# Reshaping a minibinder for UPF0738 protein GTNG_0708

Our target was UPF0738 protein GTNG_0708, from Geobacillus thermodenitrificans.

Target sequence: MSNKVTVERAERKDGRLWLYADNVPVPLVHVTPKRHMLVDSDALAFVYILETDDRFLYVIIPKQWWPELKAAFAEGEPIWLESEGMALELEQFGEELAYLLENIRDNANYGETFEQAVQEVFFAE

Starting binder sequence: GRVINILAQQPTERLLKRIVKDAKEAKEELKEAKNDEEERKKLKRKLYMLLELISDTVSILEDAEETIKLIEKILEEN

Here is the predicted structure of the unmutated complex.
């Protein structure tokens, strides 16, 4: 089983952005948000790290859901992961995303394809 | 290959700094858990997980060399 947890659907509802995944290998009650985000340049994805008792999991948020991320980010909405009827807030998500967006804009070599995709979604005029 | 392909130096350095912090916290907790075998097993598991996180994410192994050595030394001494 891969440590990647791919978001299959995202929707803004009741003041939250809900991310849905069906391949989380443990119940979310046993999962701790790591409060850290990464970029996967090749996958055109933002990544949120989760901790379990024996491994880290990587919540993969591919470009198709970035418009929903932008909207939630603009409104300061918390981000929640849902799986198997359980829910977990991805704590510090907004702060981590802000760091990455600023870093991508200012001085990073994240790869031209990734940088262009971020520009188109998050910084378009 | 890596599970997550981080290309930029600043995010890599930020991740490694946080891993060092977690490893040092585990080191201090191991000192406090000298007679608690279950807690020591949990703390060592966290250290192995941090090594795996580095392996999954850091592209340039030279950037991670000091952090890996720190974690391996904590495991060796405990």
């Amino acid at each position: 089983m891969s440590n990647k947890v791919t978001v299959e659907r995202a929707e803004r509802k009741d003041g939250r952005l809900w991310l849905y995944a069906d391949n989380v290998p443990v119940p979310l009650v046993h999962v701790t948000p790591k409060r850290h985000m990464l970029v996967d340049s090749d996958a055109l994805a933002f990544v949120y790290i989760l901790e379990t008792d024996d491994r880290f999991l990587y919540v993969i948020i591919p470009k198709q859901w970035w418009p929903e991320l932008k909207a939630a980010f603009a409104e300061g909405e918390p981000i929640w992961l849902e799986s198997e009827g359980m829910a977990l807030e991805l704590e510090q998500f907004g702060e981590e995303l802000a760091y990455l967006l600023e870093n991508i804009r200012d001085n990073a070599n994240y790869g031209e394809t990734f940088e262009q995709a971020v520009q188109e979604v998050f910084f378009a005029e | 290959g890596r599970v997550i392909n981080i290309l930029a130096q600043q995010p890599t350095e930020r991740l490694l700094k946080r891993i060092v912090k977690d490893a040092k916290e585990a080191k201090e907790e191991l000192k406090e858990a000298k007679n608690d075998e279950e807690e020591r097993k949990k703390l060592k598991r966290k250290l192995y997980m941090l090594l795996e996180l580095i392996s999954d994410t850091v592209s340039i192994l030279e950037d991670a060399e000091e952090t890996i050595k720190l974690i391996e030394k904590i495991l060796e001494e405990n």

The structures and binding effects here were all computed rather than measured, so they may be mistaken.

## The binder's N-terminal loop and first two helices

The first candidate changed the binder from N to K at position 5 and R to Y at position 14. With these adopted, the prediction went, the target would be held far more weakly. Binder N5 had hydrogen-bonded to target S41 and D42, while binder R14 had formed a salt bridge with target E96, which tyrosine could not supply. No reliable bound arrangement emerged, so the cause stayed open, and we kept the starting design.

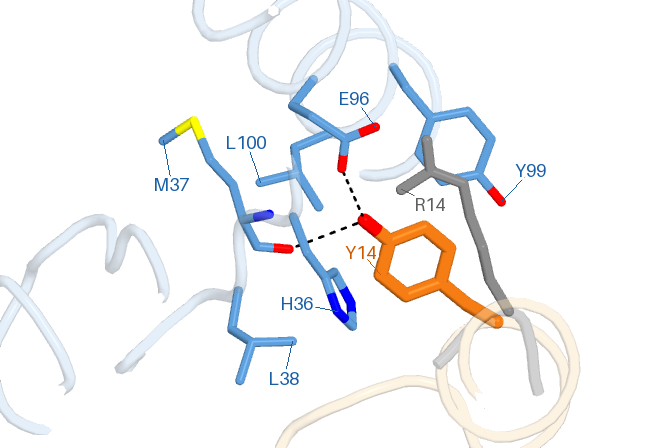
R to Y at position 14, with the old side chain gray, the new one orange, and target residues including E96 and Y99 blue. These views use one predicted model apiece and draw its polar contacts as dashes; the text follows the consensus of the predictions, so the two can differ.

Next came D to Y at position 22 and L to M at position 53. The model said these greatly weakened the interface. Binder Y22 only grazed target K34, where aspartate had made a salt bridge. Binder M53 kept target F56 but traded Y58 for I49, and the binder shifted. Either loss could have mattered.

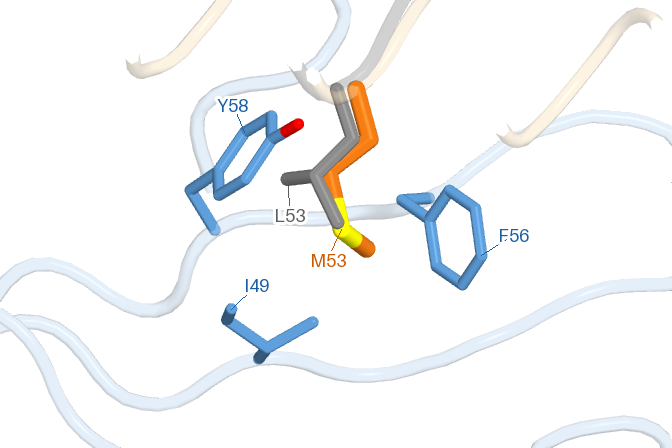
L to M at position 53, beside target I49, F56 and Y58.

What P to L at position 11 and M to W at position 49 did, basically, was sharply reduce predicted binding. Binder P11 had rested against target N103 and Y110, and binder M49 had lain along target E51, D54, R55 and F56. Perhaps the larger replacements did not fit, but the binder could no longer be placed with any certainty.

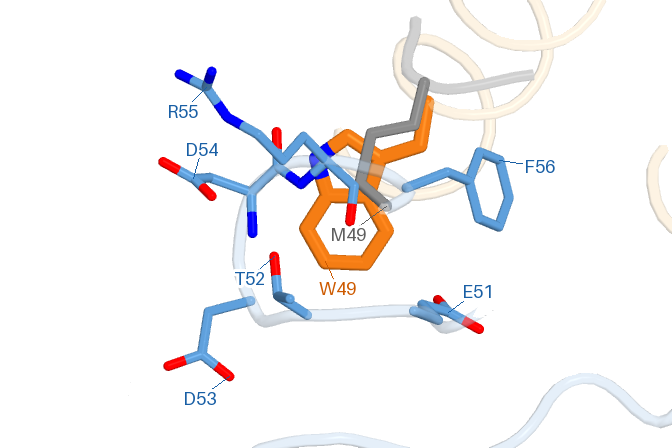
M to W at position 49, with the target stretch from E51 to F56.

Then we had R to M at position 18 and L to S at position 61. Once these were adopted, the target was expected to be held more tightly. On the binder's first helix, R18 had hydrogen-bonded to target H36 and the R35 backbone, and paired with target E96. Methionine instead lay against target K34 and H36, plausibly a comfortable place for an uncharged chain. Binder position 61 made no lasting contact either way, though an indirect effect remained possible. Both mutations entered the running best.

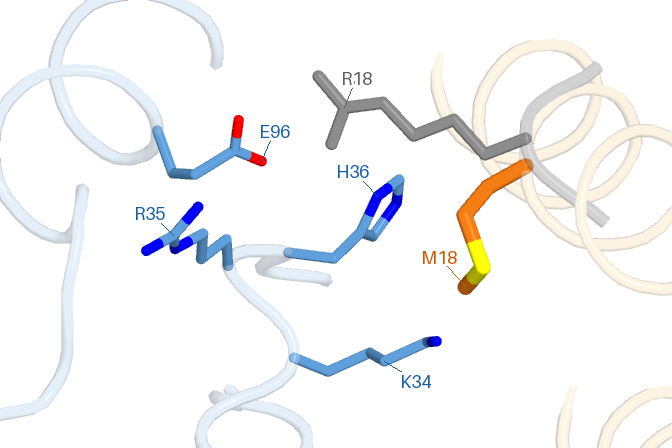
R to M at position 18, among target K34, R35, H36 and E96.

Another candidate combined A to S at position 8 with M to R at position 18. The model said this left the interface about as strong. Binder S8 kept target Y110 but lost N109. The restored arginine bonded to the backbone of target K34, while sitting near its positive charge. That tie cautioned against crediting methionine alone for the earlier gain. We kept A8 and M18.

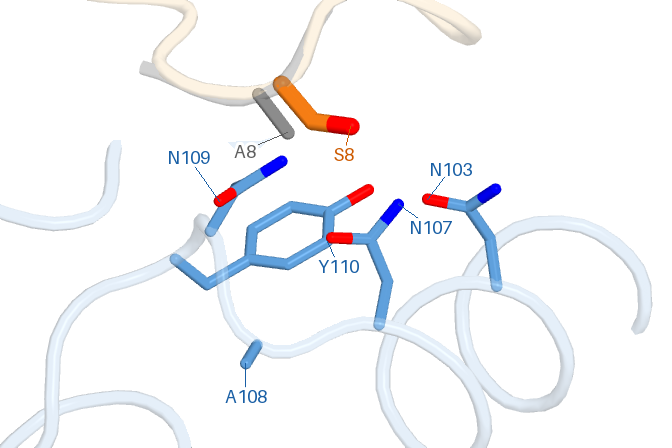
A to S at position 8, near target N103, N109 and Y110.

## Around the target's strands

What L to V at position 7 and D to F at position 56 did was reduce modelled binding. Binder L7 had touched target S41 and Y110, whereas valine only brushed V39 and D40 on the target. Binder D56 had hydrogen-bonded to target Y58, and phenylalanine, unable to replace that bond, found no stable partner. The binder moved, and its V3 let go of target K4 and Y58.

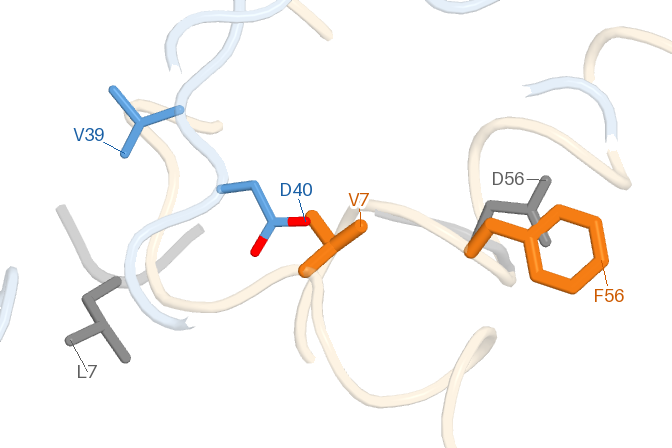
L to V at position 7 and D to F at position 56, with target V39 and D40 and the old binder overlaid on the new pose.

Had M to W at position 18 and L to M at position 53 been adopted, the predicted hold on the target would have been much weaker. Both new side chains kept their old partners and also reached target I49, so their own contacts did not explain the drop. Elsewhere, binder I6 lost target L38 and binder A8 lost target Y110, hinting that the helix changes disturbed the loop.

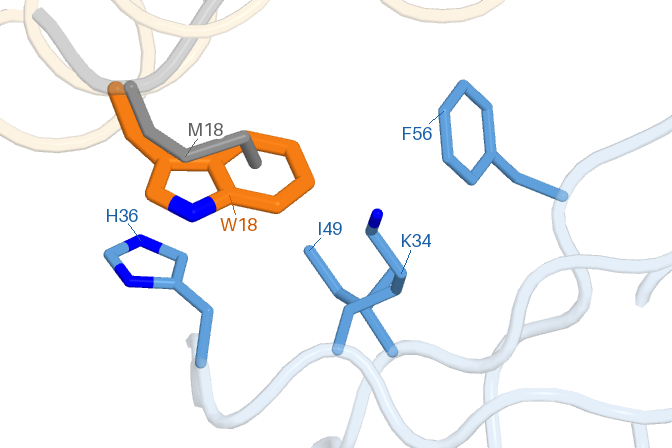
M to W at position 18, beside target K34, H36, I49 and F56.

The model said E to H at position 52 and T to V at position 57 weakened the interface severely. On the second helix, binder E52 had only skimmed target N3, while binder T57 had leaned on target Y58. Neither replacement held a contact, and the binder repositioned, pulling its V3 off target K4. That movement may have cost more than the modest direct losses.

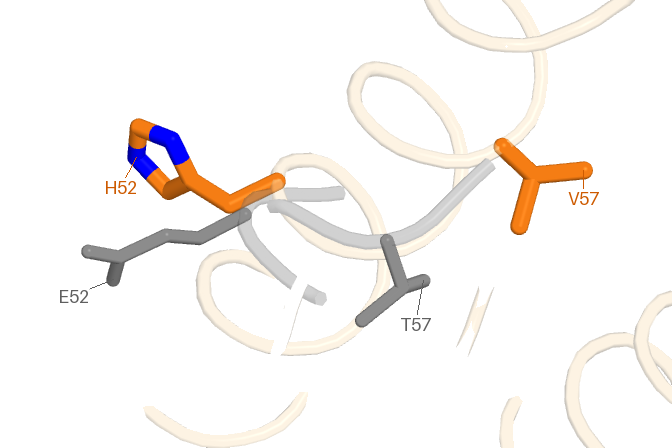
T to V at position 57 and E to H at position 52, with the old binder overlaid on the new pose and no target residue near enough to draw.

## The target's D54 loop and Y110 region

What Q to S at position 10 and M to N at position 49 did, basically, was leave predicted binding about where it was. Binder position 10 switched its hydrogen bond from target N103 to Y99. Binder N49 covered less surface than methionine, but kept target F56 and bonded to the target's D53 backbone. Gains and losses may have balanced, and neither mutation was retained.

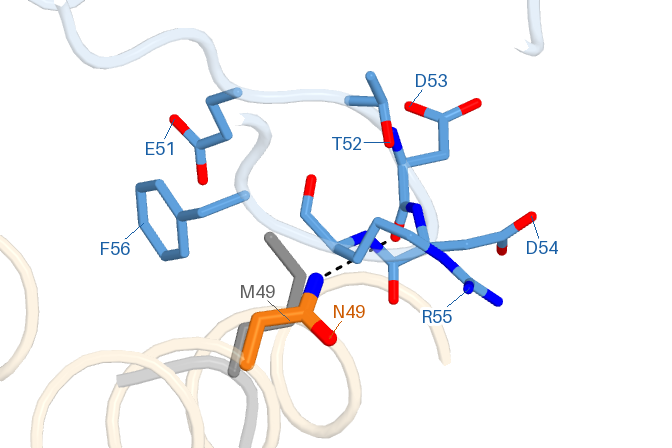
M to N at position 49, with target residues including D53, D54 and F56.

With P to W at position 11 and T to I at position 57 in place, the target was predicted to be held far more loosely. The tryptophan kept proline's partner, target Y110, and spread onto target M37, L38, V39 and L100. Yet binder I57 lost target Y58, and binder V3 lost target K4 and Y58. Extra contact in one spot apparently could not repay the disruption in another.

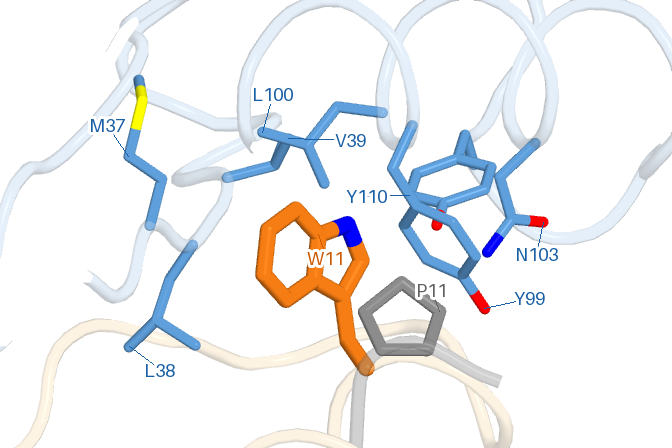
P to W at position 11, among target residues including M37, L38, L100 and Y110.

The model said M to Y at position 18 and M to D at position 49 made the interface much weaker. Binder Y18 added target I49 to methionine's partners. Binder D49 exchanged a broad resting surface for a salt bridge with target R55 and hydrogen bonds to target N3 and the F56 backbone. Those looked attractive, but the binder settled differently and its V3 again came away, which may have outweighed them.

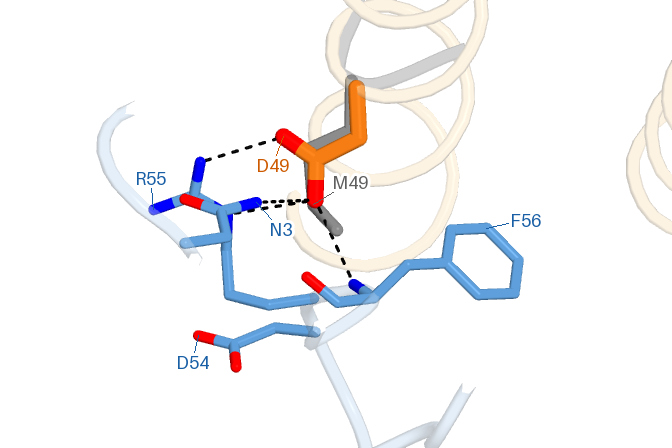
M to D at position 49, with target N3, D54, R55 and F56 and the old binder overlaid on the new pose.

What V to R at position 3 and R to K at position 45 did was trim computed binding slightly. The binder shifted, and its R3 hovered by target A108 and N109, having left valine's partners, target K4 and Y58. Binder K45 still touched target D54 but lost the bond to the D53 backbone. A new salt bridge from binder R2 to target E112 may have softened the cost.

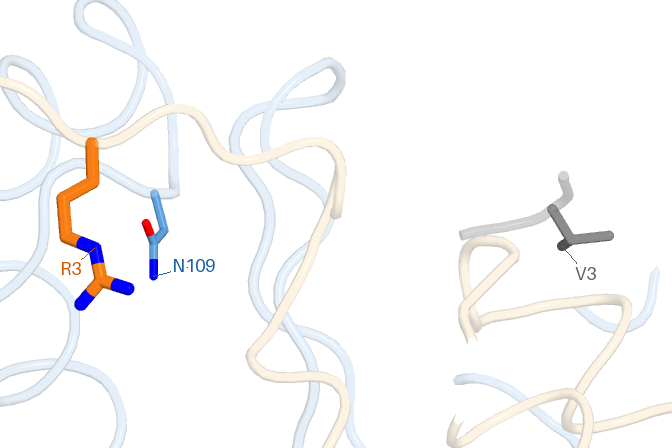
V to R at position 3, with target N109 and the old binder overlaid on the new pose.

## Charged and polar patches on the target

Had K to I at position 46 and L to Y at position 50 been adopted, the target would have been held about equally tightly, by prediction. Losing binder K46 removed a salt bridge with target E51, but also a likely repulsion from target K34. Binder Y50 stayed against target F56 and added a hydrogen bond to that same K34. It looked like an even trade, and the running best stood.

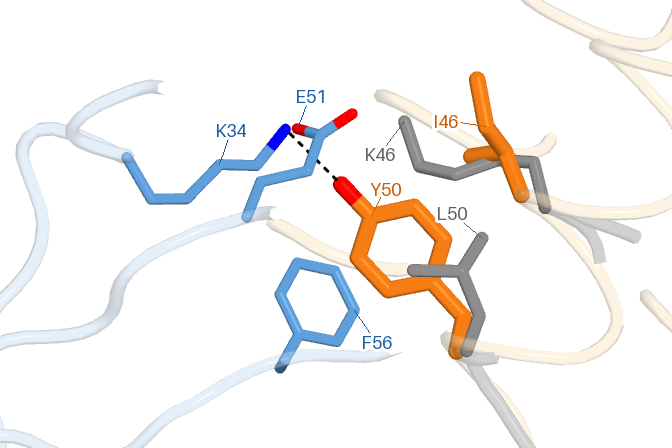
K to I at position 46 and L to Y at position 50, beside target K34, E51 and F56.

The model said A to D at position 8 and E to K at position 66 strengthened the interface. In the binder's loop, alanine had simply touched target N109 and Y110. Aspartate stayed against Y110 and hydrogen-bonded to target N103, N107 and N109, whose amide groups were natural donors for a carboxylate. Binder position 66, on the third helix, never engaged the target steadily, so D8 was the likelier cause, though it was not tested alone. Both joined the running best.

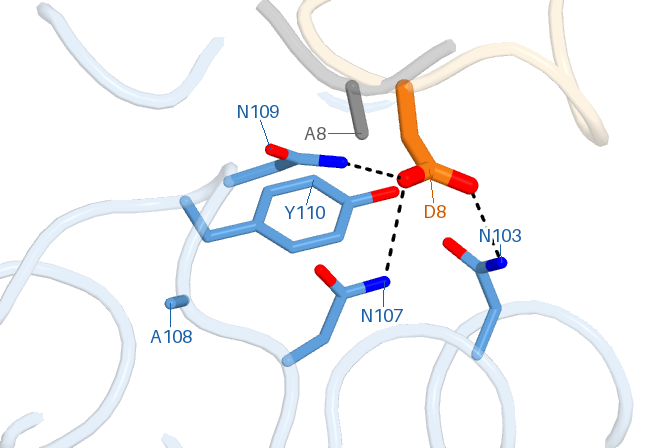
A to D at position 8, among target N103, N107, N109 and Y110.

What L to K at position 7 and Q to E at position 10 did, basically, was boost predicted binding a little. In the running best, both old side chains had been making only glancing contact. Now binder K7 formed a salt bridge with target D42, and binder E10 hydrogen-bonded to target Y99 and N103. Each seemed to have found complementary chemistry, and both were carried forward.

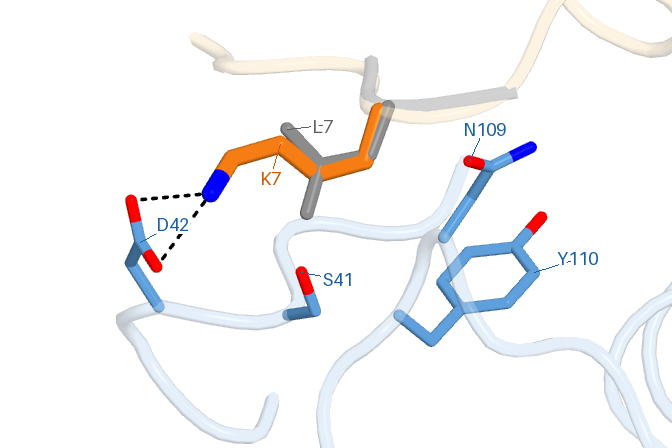
L to K at position 7, near target S41, D42, N109 and Y110.

With L to Y at position 15 and M to I at position 49 in place, the target was expected to be held more weakly. Binder Y15 met target H36 and L38, just as leucine had. The shorter, branched isoleucine no longer reached target E51, and elsewhere binder E10 lost target Y99. Those losses might explain the decline, and we kept neither mutation.

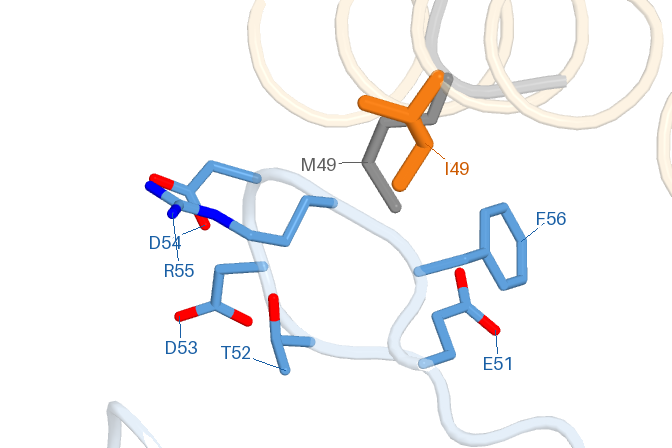
M to I at position 49, along the target stretch from E51 to F56.

## The whole interface

The overall best design was predicted to bind far better than the start. It carried L to K at position 7, A to D at position 8, Q to E at position 10, R to M at position 18, L to S at position 61 and E to K at position 66.

Final binder sequence: GRVINIKDQEPTERLLKMIVKDAKEAKEELKEAKNDEEERKKLKRKLYMLLELISDTVSISEDAEKTIKLIEKILEEN

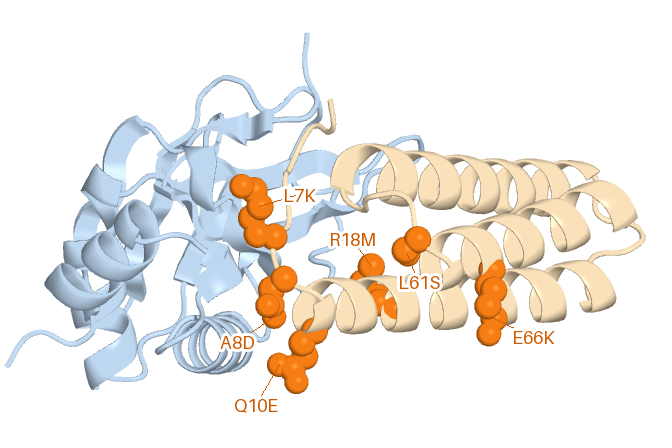
The final complex, with the target pale blue, the binder pale orange, and side chains that differ from the start as orange spheres.

So what did this target want? Mutations always came in pairs, which made each preference an inference. Still, the predictions favored matched polar chemistry around the start of the binder's first helix: lysine at 7 for target D42, aspartate at 8 for the target's asparagine cluster, and glutamate at 10 for target Y99 and N103. They also favored keeping binder R14, D22 and D56 opposite target E96, K34 and Y58, respectively.

Elsewhere they favored moderately sized nonpolar side chains. Binder V3, I4 and I6 covered the target's strands around L38 and Y58, and binder P11 sat against target N103. Binder L15 and M18 met target H36, while binder M49, L50 and L53 gathered around target F56. Arginine at 18, asparagine at 49 and tyrosine at 50 appeared tolerable in the pairs tested.

The predictions argued against aromatic replacements at binder positions 11, 14, 15, 18, 22, 49 and 56, and against leucine at 11, aspartate or isoleucine at 49, methionine at 53, and valine or isoleucine at 57. Every candidate that shifted the binder's placement was predicted to bind less well, however appealing its new contacts looked.